Mutating a minibinder against ribonuclease VapC

The target is ribonuclease VapC from Pseudomonadota.

Target sequence: MAGLFFDTNVLLYAARTKLEGVDALKRPVALDLIGGHDFSVSGQVLAEFYHNAVKDGPYRLPVEEAEEWLDRIAIQPCVAVDARLVGAGAALARRYQISYWDGAILAAAHHADADLLYTEDLNDGQRYGDVTVINPFKNLPQ

Starting binder sequence: GYYRRMARRQKRAFDKIFRQFRRLVRRLLGIPVDNYAETYEIYLKTDDLEVKFLYPLLKRIYNKYLYYADPDYRRRVDQ

The predicted pose of the binder on its target:
Amino acid sequence: MAGLFFDTNVLLYAARTKLEGVDALKRPVALDLIGGHDFSVSGQVLAEFYHNAVKDGPYRLPVEEAEEWLDRIAIQPCVAVDARLVGAGAALARRYQISYWDGAILAAAHHADADLLYTEDLNDGQRYGDVTVINPFKNLPQ
Amino acid sequence: GYYRRMARRQKRAFDKIFRQFRRLVRRLLGIPVDNYAETYEIYLKTDDLEVKFLYPLLKRIYNKYLYYADPDYRRRVDQ
């Protein structure tokens, strides 16, 4: 079976109950992905998730709800972020001419032996070594 | 060993998610959920997105627990 790795935005769309318009349509898609599959994340993804979930703004979650979401996500494998992984991310960022943060997600996906990285932020269908990027929201109305 | 360690991991995860499921159902429907066997009936009775999400997740954790904890179940899956 294909190994899956999820980026932070997939998790945020699942957790944010106050989304409106087209963004609200993303929540059922994200919930199906997270509930229906095994996947990996990294320490970076979890940290970004929590930070964005509780920060001030229209989509802020109560801390209790954000902690419940961390429990749901943490049942899956999580790639630890150490100096070696940071270095690998920087190398991928240089190689593919992408941001460090995108390089870091790709490095974690490779470390997890993922086949597919689910994210909005890179080009759908593009391969980065053995990892193929999938935008799970590409077919939703604009 | 390995199987026992994995089973304990799945049991801890199950307890956390089952607690969340019970709390959600109490909030939405006003009823208690006493054991895992009751969760399927509740899943069928509601269209709530969070219940529709938590039940499949809980089922997958429970099945992983069985795989690691029950050699007879494991043999059936491996066939």

Every structure and outcome here is a computer prediction, and none has been measured.

1. Q: The starting binder is the first working design, the reference for each mutant until one replaces it. Its Phe53, in helix 3, nestles among the target's Leu31, Ile34, Gly35, Trp69 and Arg72. Is this binder predicted to be improved by Phe53 to Arg? A: It appears not; predicted binding worsens greatly, and the mutation is dropped. No reliable bound structure emerges. A positive charge probably suits neither this largely nonpolar pocket nor the neighbouring target Arg72.

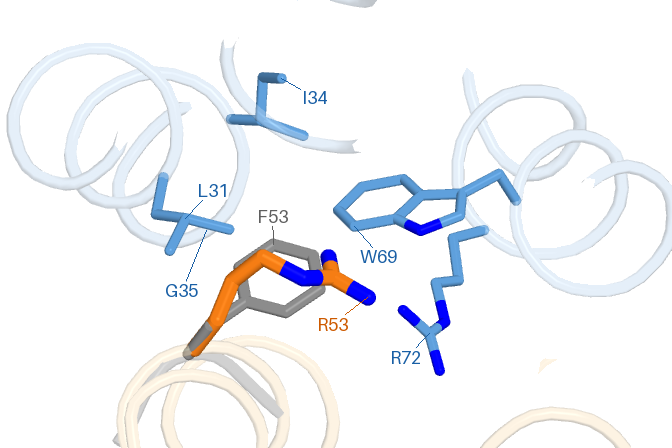
Phe53 to Arg, overlaid on the earlier pose near the target's Leu31, Ile34, Trp69 and Arg72, with the old side chain gray, the new one orange and target residues blue. These views use one predicted model apiece and draw its polar contacts as dashes; the description keeps to bonds found in a majority of the models.

2. Q: Binder Leu57, one turn further along helix 3, rests against the target's Arg72 and Ile75. Up, down, or flat: predicted binding after Leu57 to Glu? A: Far down, so Leu57 stays. The complex cannot be modelled with confidence. Glutamate could in principle pair with the target's Arg72, but this site seems to need nonpolar contact with that residue's stalk and with Ile75.

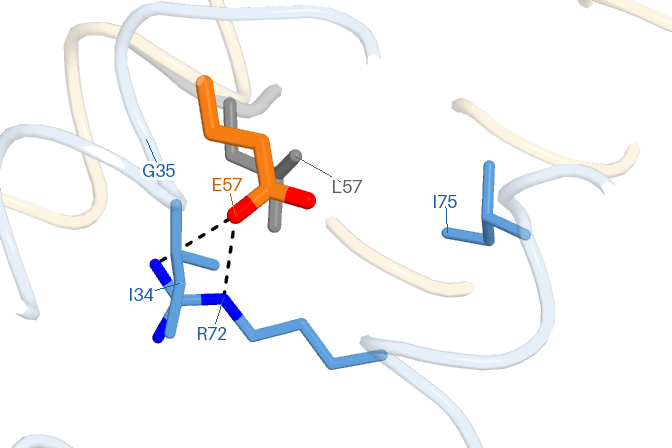
Leu57 to Glu, with the target's Ile34, Gly35, Arg72 and Ile75.

3. Q: Binder Phe53 fills the pocket around the target's Ile34 and Trp69. What is Phe53 to Gln predicted to do to the interaction? A: It loosens it greatly and is discarded. Again there is no dependable pose. Glutamine is neutral, so charge is probably not the whole problem: burying a polar amide here also looks costly.

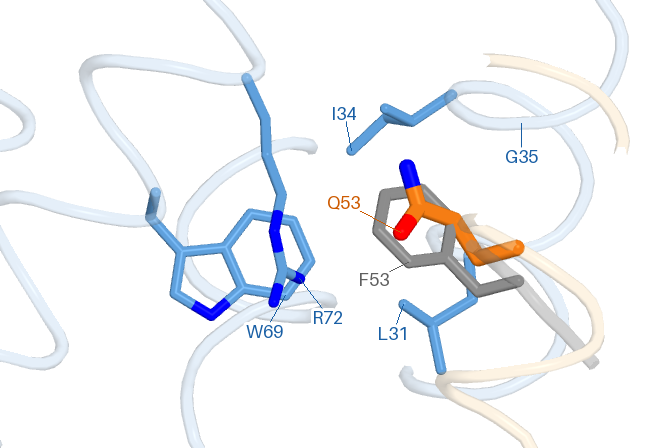
Phe53 to Gln, with the target's Leu31, Ile34, Gly35, Trp69 and Arg72.

4. Q: Binder Pro56, within helix 3, only grazes the target's Gly35. Hypothetically, would Pro56 to Val make this binder worse or better? A: Far better, by prediction, and this mutant becomes the working design. Val56 also only grazes Gly35. Elsewhere, binder Glu50 gains a salt bridge to the target's Arg27, while binder Phe53 loses contact with the target's Arg72. Proline cannot donate a backbone hydrogen bond, so replacing it may steady the helix that carries much of the interface.

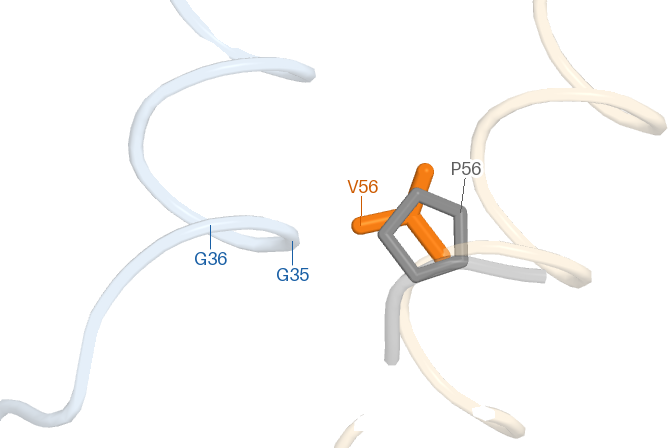
Pro56 to Val, with the target's Gly35 and Gly36.

5. Q: Binder Ile31 lies in a loop and makes no lasting contact with the target. Relative to the working design, is the Ile31 to Leu mutant predicted to bind more tightly or more loosely? A: Much more loosely, so Ile31 stays. No credible bound arrangement is found. The contacts do not explain this, though the branching of isoleucine may matter to the binder's own fold.

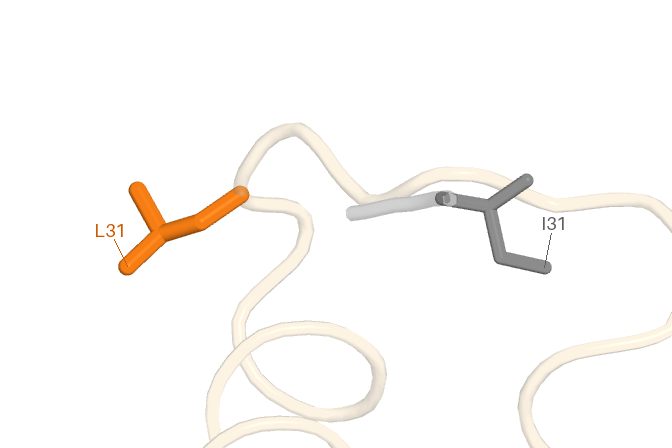
Ile31 to Leu, overlaid on the earlier pose, with no target residue close enough to draw.

6. Q: Binder Arg23, in helix 1, forms a salt bridge with the target's Glu68, and binder Leu49, in helix 3, brushes the target's Arg27, Pro28 and Leu31. Would a mutant with Arg23 to Lys and Leu49 to Ile be expected to bind less well than the working design? A: No, about as well, and the working design is unchanged. Lys23 pairs with the target's Glu64 and Glu68, and Ile49 settles against the target's Leu31. Each mutation preserves the original chemistry, which may be why the pair is tolerated.

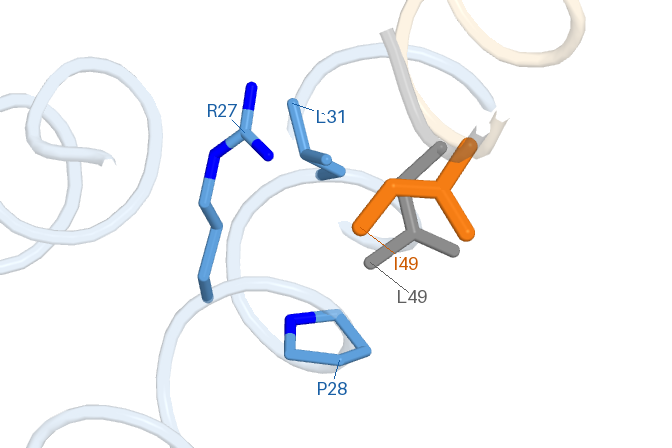
Leu49 to Ile, with the target's Arg27, Pro28 and Leu31.

7. Q: In helix 3, binder Arg60 lies along the target's Gly36 and His37, hydrogen-bonding to the Gly36 backbone and forming a salt bridge with Asp38. Binder Ile61 touches the target's Ile75. Is this binder predicted to be improved by Arg60 to Trp with Ile61 to Met? A: It appears not; predicted binding worsens greatly, and neither is kept. The binder's placement becomes uncertain. Tryptophan cannot supply the salt bridge, and methionine is more flexible than isoleucine, but their effects cannot be separated.

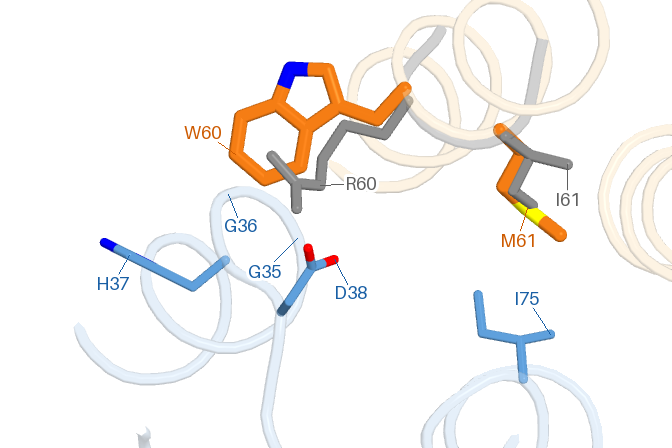
Arg60 to Trp and Ile61 to Met, overlaid on the earlier pose near the target's Gly36, His37, Asp38 and Ile75.

8. Q: Binder Gln20, in helix 1, hydrogen-bonds to the target's Asp71, Arg72 and Glu68 backbone, while binder Arg60 holds the target's Gly36 to Asp38 stretch. Up, down, or flat: predicted binding after Gln20 to Lys with Arg60 to Met? A: Far down, and both are dropped. The binder adopts a different pose, with Lys20 making no stable contact and Met60 against the target's Trp69, Arg72 and Ile73. Losing polar anchors on both helices plausibly lets it shift.

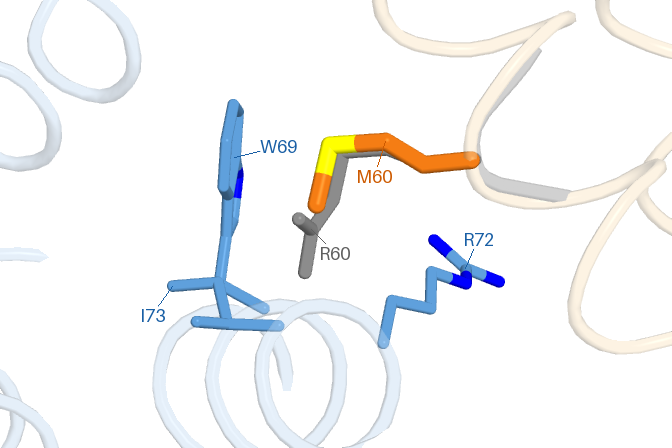
Arg60 to Met, with the old binder overlaid on the new pose near the target's Trp69, Arg72 and Ile73.

9. Q: Binder Phe53 occupies the pocket by the target's Trp69, and binder Arg60 pairs with the target's Asp38. What are Phe53 to Arg and Arg60 to Gln together predicted to do to the interaction? A: They loosen it greatly and are set aside. No trustworthy pose results. Arg53 alone had a similar effect on the starting binder, so this says little about Gln60.

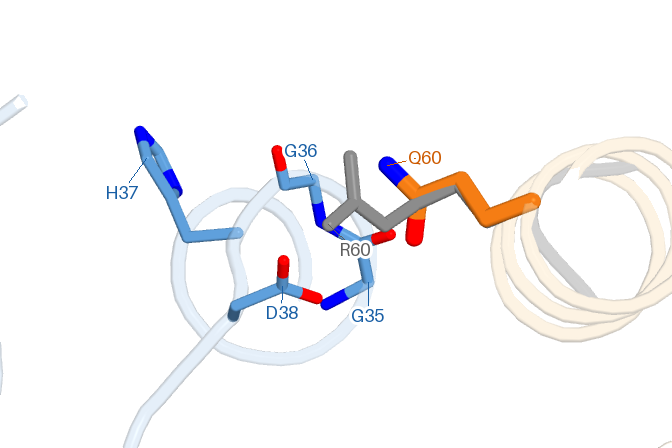
Arg60 to Gln, overlaid on the earlier pose near the target's Gly35, Gly36, His37 and Asp38.

10. Q: In helix 3, binder Leu49 skims the target's Arg27, Pro28 and Leu31, and binder Leu54 leans on the target's Arg72. Hypothetically, would Leu49 to Phe with Leu54 to Phe make this binder worse or better? A: Far worse, by prediction, so both leucines stay. Phe49 meets the target's Pro28 and Leu31, and Phe54 still meets Arg72. However, binder Glu50 loses its salt bridge to that arginine, and binder Gln20 its hydrogen bond to the target's Glu68 backbone. The added bulk may push these polar partners apart.

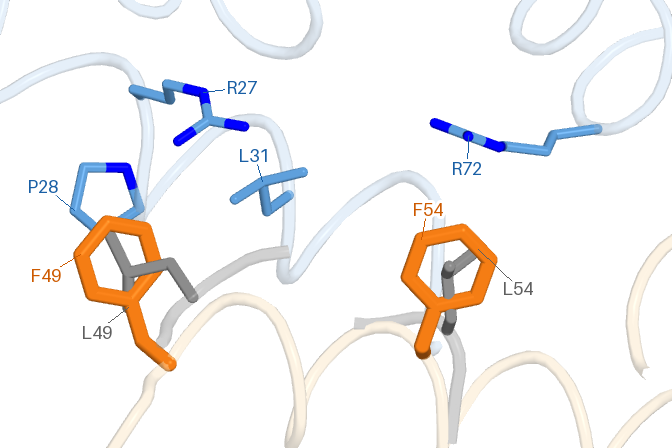
Leu49 to Phe and Leu54 to Phe, with the target's Arg27, Pro28, Leu31 and Arg72.

11. Q: Binder Phe53 touches the target's Leu31, Ile34, Gly35 and Trp69, and binder Arg60 bridges to the target's Asp38. Relative to the working design, is a mutant with Phe53 to Tyr and Arg60 to Glu predicted to bind more tightly or more loosely? A: More loosely, and it is not kept. Tyr53 remains in the pocket, trading the target's Leu31 for Arg72. Glu60 puts a negative charge near the target's Asp38, which also loses its salt bridge to binder Lys64. Repulsion is a likely contributor, though the tyrosine may share the cost.

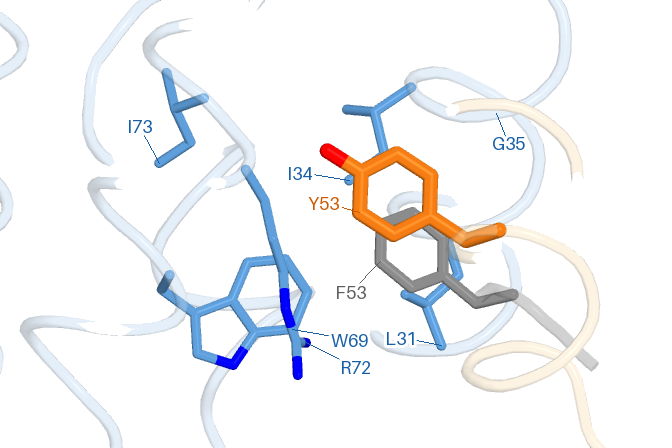
Phe53 to Tyr, with the target's Leu31, Ile34, Gly35, Trp69, Arg72 and Ile73.

12. Q: Binder Gln10 and Arg19, both in helix 1, have no persistent contact with the target. Would a mutant with Gln10 to Trp and Arg19 to Pro be expected to bind less well than the working design? A: No, it is predicted to bind better, and it becomes the working design. Trp10 just reaches the target's Ile75, and Pro19 stays clear of the target. Binder Arg9 gains a hydrogen bond to the target's Ile75 backbone, and binder Ile17 now touches the target's Asp71. Helix 1 may sit more favorably, but neither mutation can be credited alone, and proline usually strains a helix.

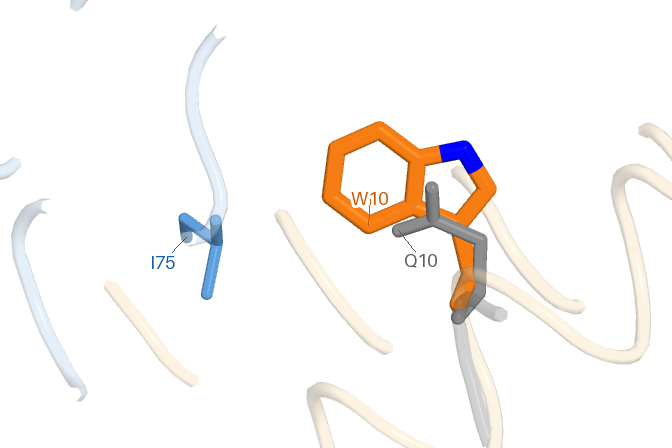
Gln10 to Trp, with the target's Ile75.

13. Q: Binder Leu49 now sits against the target's Leu31, and binder Leu54 against the target's Arg72. Is this binder predicted to be improved by Leu49 to Ala with Leu54 to Ile? A: It appears not; predicted binding worsens, and both are dropped. Ala49 makes only glancing contact with the target's Arg27 and Leu31, while Ile54 keeps Arg72. Lost nonpolar surface may be responsible, or isoleucine's different shape.

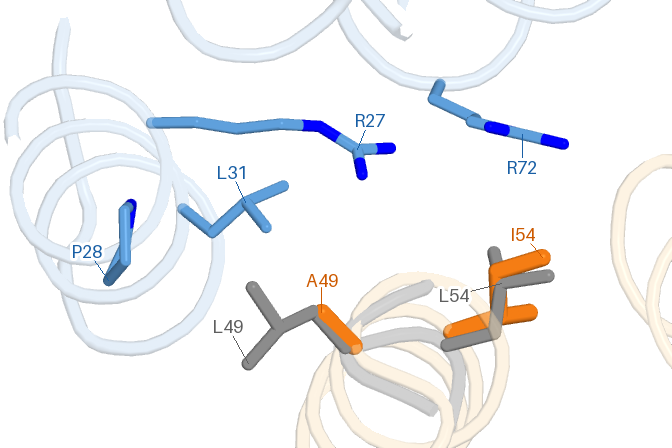
Leu49 to Ala and Leu54 to Ile, with the target's Arg27, Pro28, Leu31 and Arg72.

14. Q: In the working design, Phe53 contacts the target's Leu31, Ile34, Gly35, Trp69 and Arg72. Up, down, or flat: predicted binding after Phe53 to Ala? A: Down, so Phe53 stays. Ala53 reaches only the target's Leu31. Binder Glu50 moves against the target's Trp69, and binder Arg60 loses its hydrogen bond to the target's Gly36. The drop is milder than with arginine or glutamine in the starting binder, suggesting that an underfilled pocket may cost less than a buried polar group.

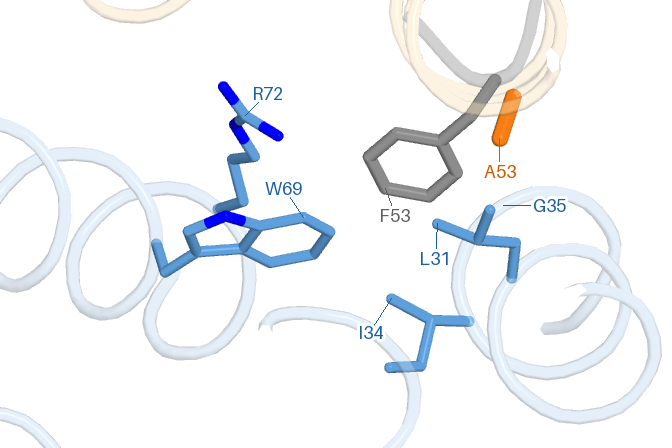
Phe53 to Ala, with the target's Leu31, Ile34, Gly35, Trp69 and Arg72.

15. Q: Binder Phe53 sits in its pocket, and binder Leu54 lies alongside the target's Arg72. What are Phe53 to Tyr and Leu54 to Glu together predicted to do to the interaction? A: They loosen it greatly and are discarded. Glu54 forms a salt bridge with the target's Arg72, but Tyr53 leaves Ile34 and Trp69 and lies against the target's Leu31 and Asp32. The new charge pair apparently cannot make up for the vacated pocket. Tyrosine stayed inside in mutant 11, so its hydroxyl alone may not explain the move.

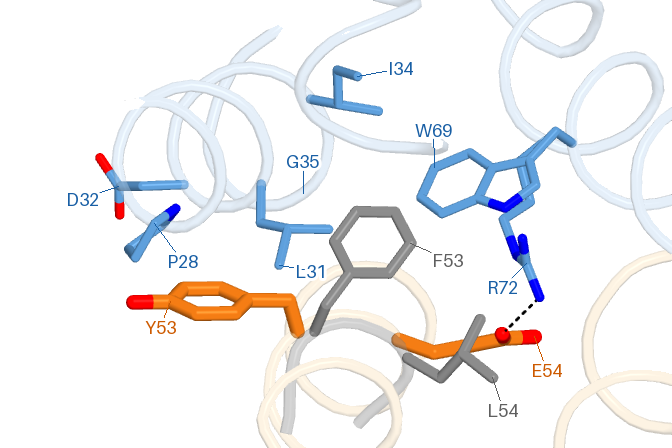
Phe53 to Tyr and Leu54 to Glu, with the target's Leu31, Asp32, Ile34, Trp69 and Arg72.

16. Q: In helix 3, binder Leu49 touches the target's Leu31, and binder Glu50 forms salt bridges with the target's Arg27 and Arg72. Hypothetically, would Leu49 to Gln with Glu50 to Arg make this binder worse or better? A: Worse, by prediction, and neither is kept. Gln49 still touches the target's Leu31 and adds a hydrogen bond to Arg27, but Arg50 has no salt bridges and hardly reaches Arg27. Reversing the charge between the target's arginines probably outweighs the new bond.

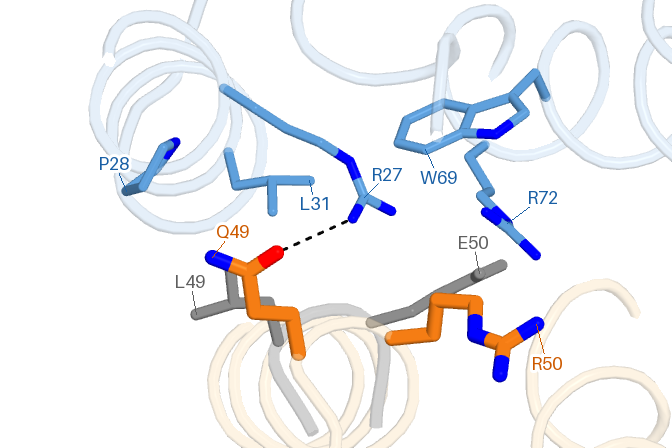
Leu49 to Gln and Glu50 to Arg, with the target's Arg27, Pro28, Leu31, Trp69 and Arg72.

17. Q: Binder Phe53 spans the pocket from the target's Leu31 to Arg72, and binder Lys64, further along helix 3, pairs with the target's Asp38. Relative to the working design, is a mutant with Phe53 to Leu and Lys64 to Ala predicted to bind more tightly or more loosely? A: Much more loosely, so it is dropped. Leu53 retains only the target's Ile34 and Trp69, and Ala64 makes no lasting contact. Binder Arg9 and Ala13 also let go of the target's Ile75. Poorer pocket filling and the missing salt bridge may both contribute.

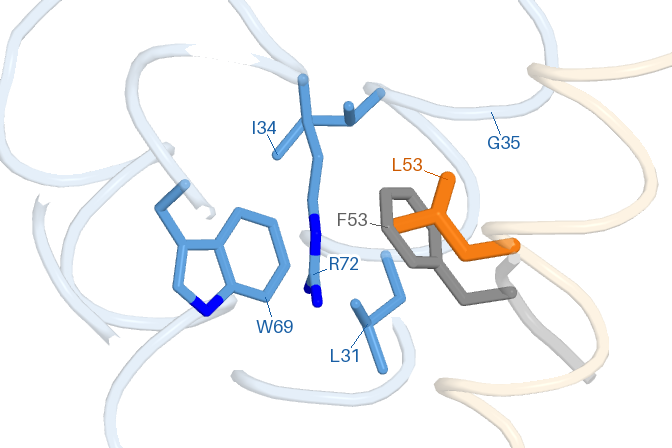
Phe53 to Leu, with the target's Leu31, Ile34, Gly35, Trp69 and Arg72.

18. Q: Binder Gln20 lies against the target's Glu68 and hydrogen-bonds to its backbone, as well as to Asp71 and Arg72. Would the Gln20 to Ser mutant be expected to bind less well than the working design? A: Yes, less well, so Gln20 stays. Ser20 keeps only the bond to the target's Arg72. Serine is probably too short to span this site, whereas glutamine's amide can donate and accept hydrogen bonds at a longer reach.

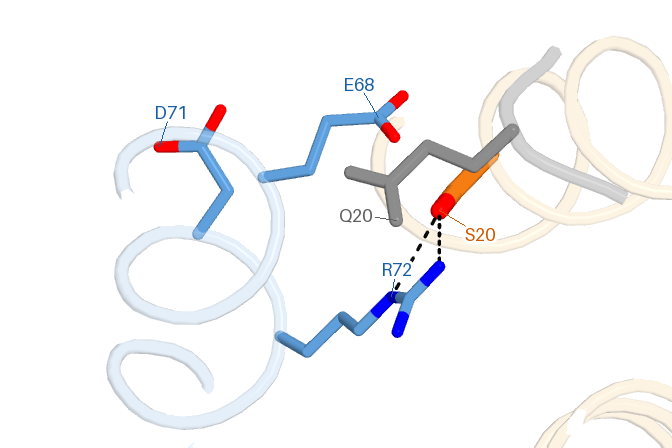
Gln20 to Ser, with the target's Glu68, Asp71 and Arg72.

The best design overall is mutant 12, which carries Pro56 to Val, Gln10 to Trp and Arg19 to Pro. It is predicted to bind far better than the starting binder, with a confidently modelled interface.

Final binder sequence: GYYRRMARRWKRAFDKIFPQFRRLVRRLLGIPVDNYAETYEIYLKTDDLEVKFLYVLLKRIYNKYLYYADPDYRRRVDQ

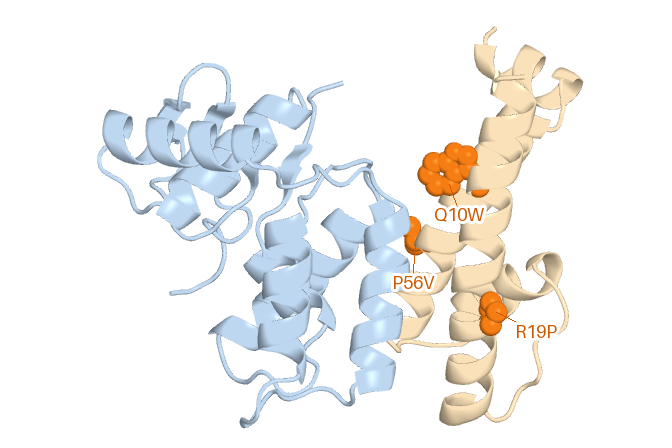
The whole final complex, with the target pale blue, the binder pale orange and the side chains that differ from the start as orange spheres.

For this target, the predictions favor a nonpolar centre on binder helix 3: Phe53 in the pocket by the target's Ile34 and Trp69, Leu57 against Arg72 and Ile75, and medium-sized aliphatic residues at binder positions 49, 54 and 61. At binder position 56, they favor valine over proline.

Around that centre, they favor matched polar groups. Binder Glu50 faces the target's Arg27 and Arg72, binder Arg60 and Lys64 face its Asp38, and a positive residue at binder position 23 faces its Glu68, although these positions were only ever changed alongside others. Helix 1 also contributes the long amide of Gln20 and, with Trp10 and Pro19 present together, a hydrogen bond from Arg9 to the target's Ile75 backbone.

The predictions argue against polar or small residues at binder position 53, glutamate at 57, phenylalanines at both 49 and 54, a short side chain at 20, and charges that repel their target neighbours. They also favor leaving binder Ile31 in place, even though it lies away from the interface.